Engineer: The target is a Bacillaceae protein containing a type IV Mrr restriction endonuclease domain, and the binder is an 84-residue minibinder.

Target sequence: MEELRQSSINQIDQMNGRQFEEYSSSLYESLGYHTEVTKESGDFGADLILKNNDETIIVQAKRYSNKVSIQAVQEIVAAKGFYSANHAWVVTNNYFTAPARKLADANDVLLLDRDLLIKLSAQVNRQNTQRPTKLEQSSL

Starting binder: MSAEELLDIFARQRRIGFAGANSPRQGRRALKELINKLPPEYRRPFEELLRELDAADSRENLERVRAKAEELARRFEEELRRRQ

How does the binder sit?

Analyst: Every structure and binding effect here is a computational prediction, with no experimental measurement behind it. The binder's first helix lays R12, R15, I16, A19 and N22 against the target's L31, Y33, W89, L111, L116 and Q123, a largely hydrophobic surface. Binder loop residue S23 hydrogen-bonds to target D105. In the second helix, binder R25, R29 and K37 form salt bridges with the target's acidic D105, D108 and E55.

Engineer: Does the first trial, S23->A, damage binding?

Analyst: It does; predicted binding suffers. Alanine lacks the hydroxyl that bonds to target D105, and the binder no longer has a reliable pose. That suggests the loop needs a polar anchor.

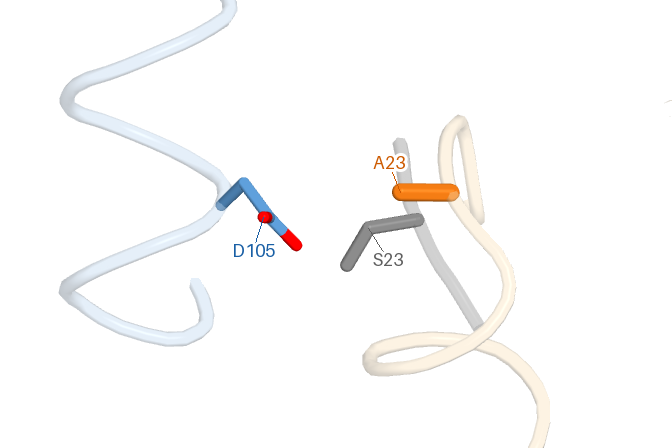
S23->A beside target D105, with the old side chain gray, the new one orange and target residues blue. The close-ups each come from a single predicted structure, whose polar contacts are dashed; only those that persist from model to model count as bonds in the text.

Engineer: Would R25->V tighten or loosen the grip?

Analyst: Loosen it, in the model. Arginine pairs with target D105 and D108 and bonds to the D105 backbone. Short, uncharged valine can do neither, which may explain why the pose becomes uncertain.

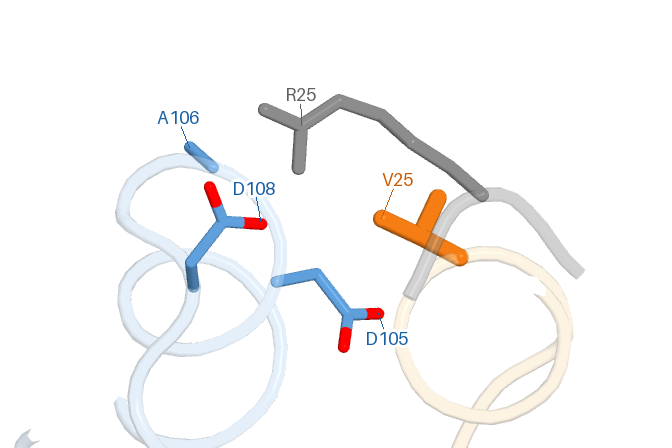
R25->V with target D105, A106 and D108.

Engineer: Does R15->F make this a better binder?

Analyst: Yes, it is predicted to. In the first helix, arginine lies against target L31 and Q123; phenylalanine meets K119, L120 and Q123. The binder shifts, its R12 bonding to the target's L31 and G32 backbone and its I16 reaching Y28. A ring plausibly suits this greasy patch better than a charge. This becomes the parent sequence, the best so far, on which further trials build.

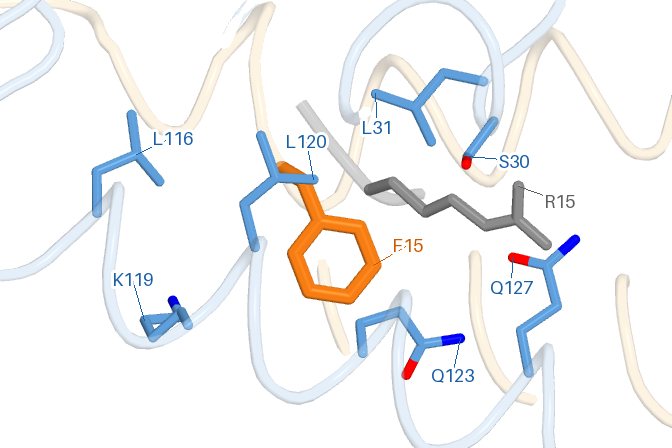
R15->F among target L31, K119, L120 and Q123.

Engineer: Any binding penalty from R12->Y + G20->S?

Analyst: Yes, a predicted penalty. Binder R12 has those backbone bonds and rests on target Y33 and N52, while G20 grazes L110, L111 and L116. With both replaced, no dependable pose emerges, and either substitution could be responsible.

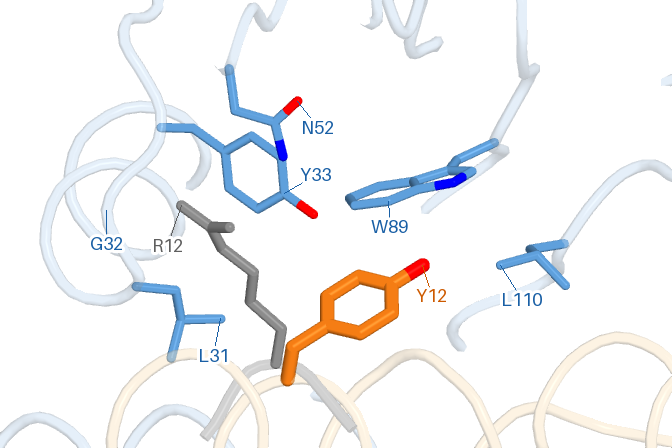
R12->Y near target L31, G32, Y33 and N52.

Engineer: What happens when the binder carries F15->Y + G20->F?

Analyst: Predicted binding stays about level. The binder resettles, with Y15 on target W89 and L110 and F20 making no lasting contact. Binder F18 gains L110, L116 and L120, but R12 loses its backbone bonds, so gains and losses may cancel. The parent sequence stays.

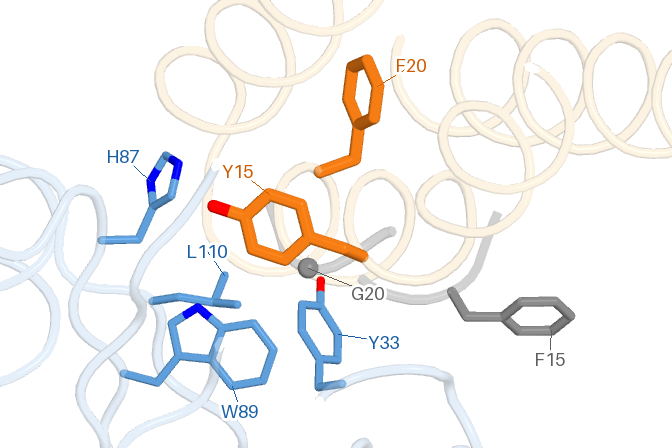
F15->Y + G20->F near target Y33, H87, W89 and L110, with the old binder laid onto the new pose.

Engineer: Does R25->Q + R29->L reduce the hold on the target?

Analyst: Yes, the modelled hold is reduced. These arginines bridge to target D105 and D108, and neutral replacements leave the binder without a convincing pose. Charge pairing seems to matter in this arrangement, though R29's own share is unclear.

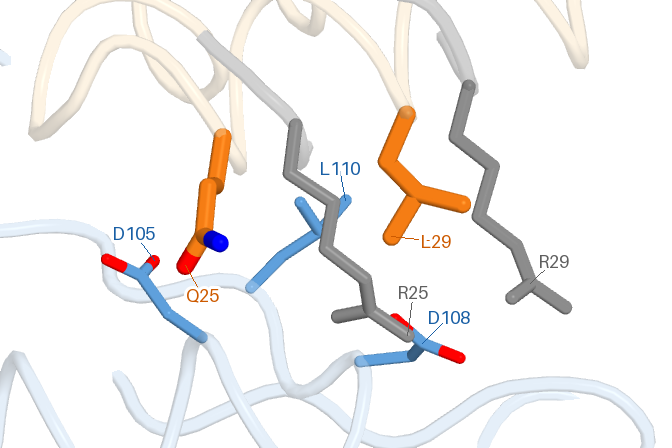
R25->Q + R29->L with target D105, D108 and L110.

Engineer: Does A11->R + S23->Q harm binding?

Analyst: It doesn't; computed binding improves. In the first helix, A11 only brushes target L31, whereas R11 lies against Q127 and bonds to Q123 through its own backbone. Glutamine reaches further than serine, bonding to the target's V109 and L111 backbone and resting on L110 and L111. The pose shifts, bringing binder F15 onto W89 and L110. Both substitutions enter the parent sequence, their separate effects unresolved.

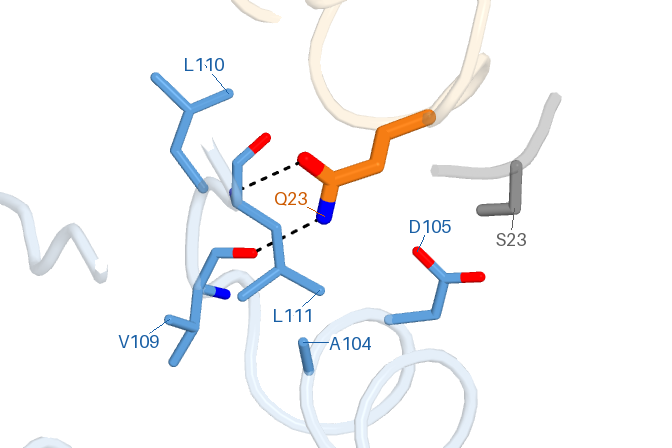
S23->Q with target D105, V109, L110 and L111.

Engineer: Would D8->N make the grip tighter or looser?

Analyst: Tighter, by prediction, so it is kept. Early in the first helix, aspartate touches target G32, and asparagine adds L31. A neutral amide may be easier to bury there than a carboxylate.

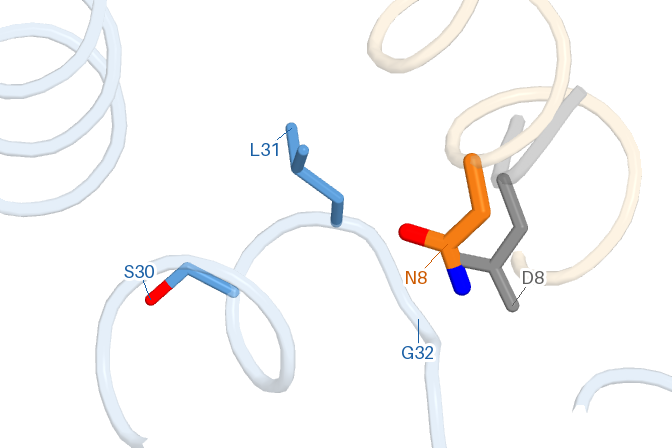
D8->N beside target S30, L31 and G32.

Engineer: Is the binder better with I16->L?

Analyst: Yes, in the model, and it joins the parent sequence. Isoleucine skims target L110, leucine skims W89 as well, and binder Q26 loses its packing against D108. Such faint contacts don't explain the gain.

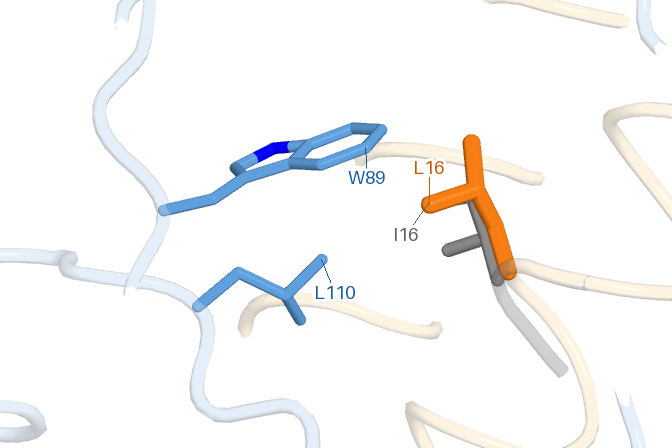
I16->L near target W89 and L110.

Engineer: Is there a penalty for Q23->V + K37->N?

Analyst: Yes, a large predicted one. Valine still touches target A104, D105 and L111, but gives up glutamine's hydrogen bonds to D105 and the V109 and L111 backbone. N37 loses lysine's salt bridge, here with D54. Polar links vanish at both positions, so neither alone can be blamed.

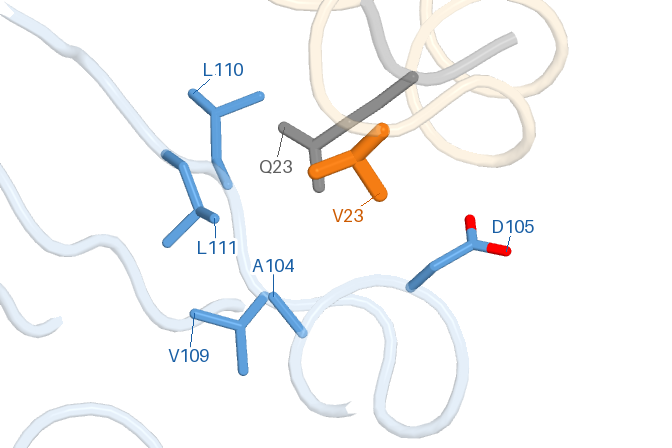
Q23->V with target A104, D105, V109, L110 and L111.

Engineer: What becomes of binding with F15->M?

Analyst: It is expected to deteriorate. Methionine touches the same target residues, L31, W89, L112 and L120, though binder Q23 loses its bond to D105. A rigid, flat ring may fill this hydrophobic site better than a flexible chain.

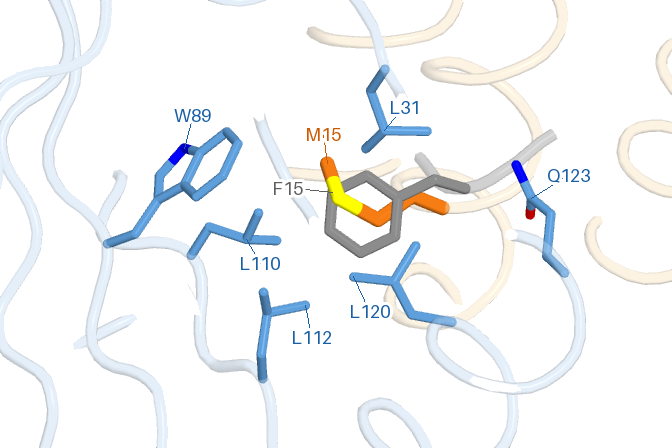
F15->M among target L31, W89, L112 and L120.

Engineer: Does R12->L weaken the hold?

Analyst: Yes, the predicted hold weakens. Leucine keeps target Y33 but loses both the packing on L31 and the bond to its backbone. Binder E5 and Q23 also lose their bonds to N53 and D105. Any of these losses could contribute.

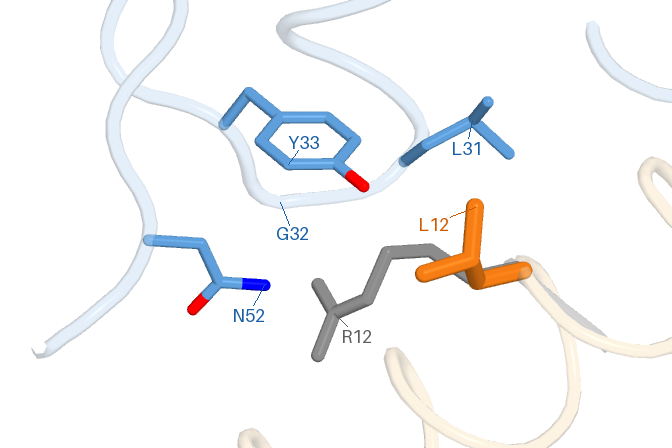
R12->L beside target L31, G32, Y33 and N52.

Engineer: Does R11->A damage binding?

Analyst: It doesn't; modelled binding is stable. Contact with target Q127 goes, but the bond to Q123 survives because it uses the binder's backbone. This suggests S23->Q supplied most of the earlier paired gain. The parent sequence retains R11.

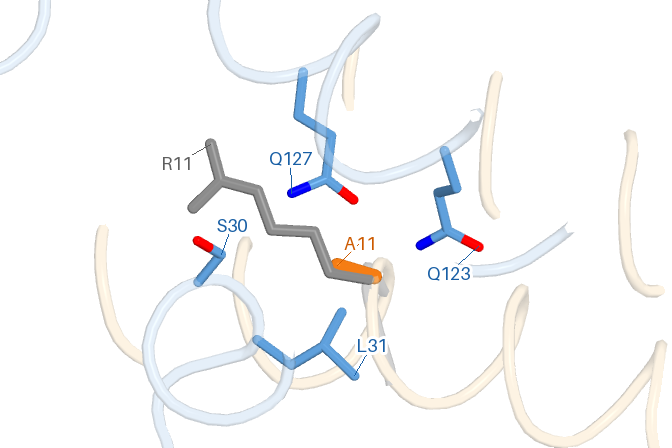
R11->A near target L31, Q123 and Q127.

Engineer: Would Q26->Y + E77->N tighten the grip or loosen it?

Analyst: Loosen it, the prediction says. In the second helix, tyrosine trades glutamine's bond to the target's D108 backbone for bonds to H87 and W89, while binder R29 loses H87. In the fourth helix, N77 drops a marginal contact with Q127. The ring may displace R29, but the two substitutions aren't separated.

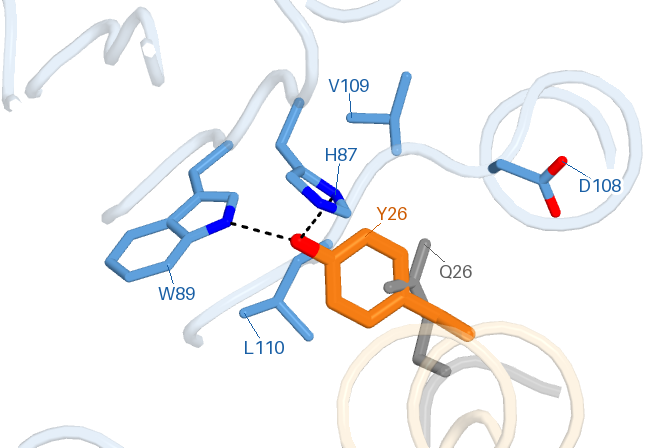
Q26->Y with target H87, W89, D108 and L110.

Engineer: Does R12->I make a better binder?

Analyst: No, it is predicted to be about the same, so R12 stays. Isoleucine loses the bond to target L31's backbone yet packs on both L31 and Y33. Since leucine loses L31 and fares worse, that packing may matter more than the charge or hydrogen bond.

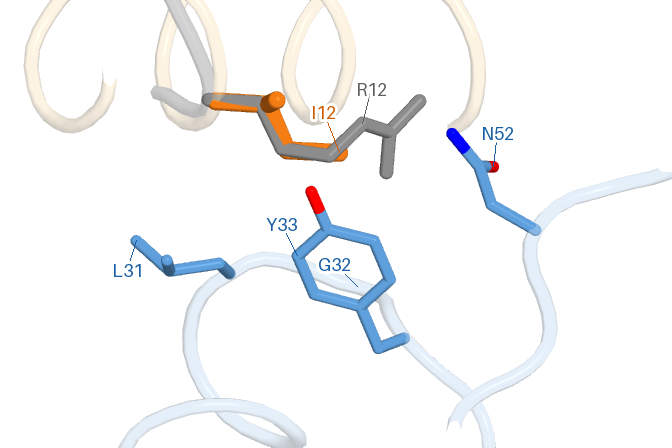
R12->I beside target L31, G32, Y33 and N52.

Engineer: Any penalty from L7->I + F18->L?

Analyst: None; it's a predicted bonus, and both enter the parent sequence. Both sit in the first helix. Position 7 has no consistent target contact either way, and L18 keeps target K119 while losing L120. The contacts explain neither the gain nor which substitution provides it.

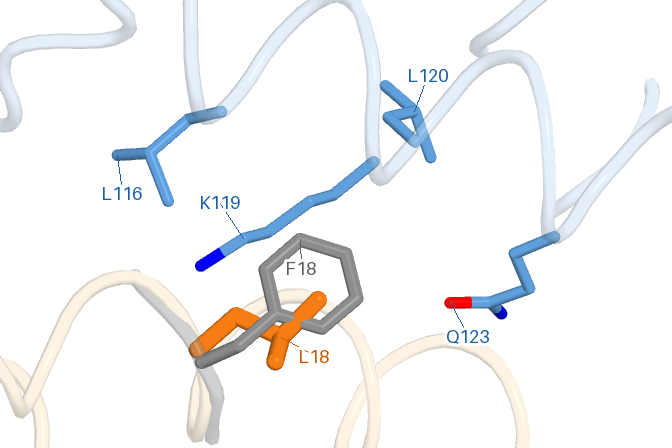
F18->L near target L116, K119, L120 and Q123.

Engineer: What happens to binding with G27->A?

Analyst: It probably deteriorates, going by the model. Neither residue steadily touches the target, so contacts offer no reason. The added methyl might disturb the second helix's packing within the binder.

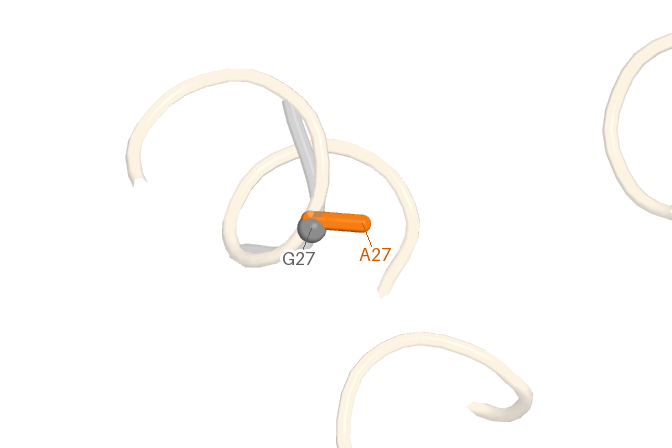
G27->A, with no target residue close enough to be drawn.

Engineer: Which design comes out best, and what does this target want?

Analyst: The best carries L7->I + D8->N + A11->R + R15->F + I16->L + F18->L + S23->Q. It is predicted to bind far better than the start, with a confidently modelled interface.

Final binder: MSAEELINIFRRQRFLGLAGANQPRQGRRALKELINKLPPEYRRPFEELLRELDAADSRENLERVRAKAEELARRFEEELRRRQ

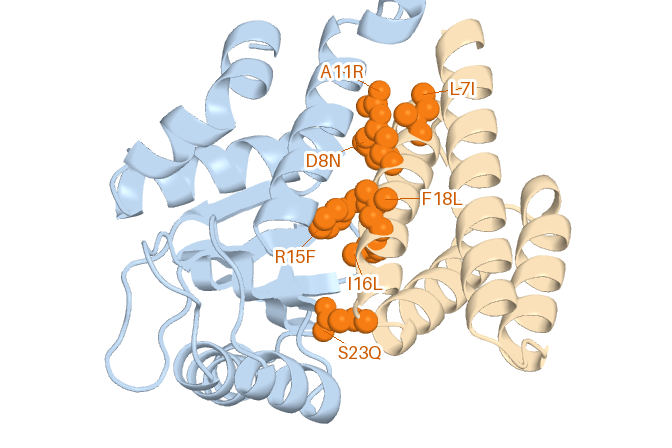
The whole final complex, with the target pale blue, the binder pale orange and side chains that differ from the start as orange spheres.

Analyst: The predictions favor a hydrophobic center with polar anchors around it. At binder position 15, they favor an aromatic ring against target L31, W89, L110, L112 and L120. Position 23 suits glutamine, which can bond to D105 and the V109 and L111 backbone. Position 12 needs a side chain covering both L31 and Y33, as arginine or isoleucine does. Neutral asparagine is favored at 8 and leucine at 16, while 11 accepts arginine or alanine.

In the second helix, the predictions favor keeping Q26 against the target's D108 backbone, R29 by H87, K37 near acidic D54 and E55, and glycine at 27. Binder R25 matters in the early poses, although it is not among the final contacts. Avoid small nonpolar residues at 23, methionine at 15, leucine at 12, and stripping positive charge from the second helix, bearing in mind that some of this evidence comes from paired substitutions.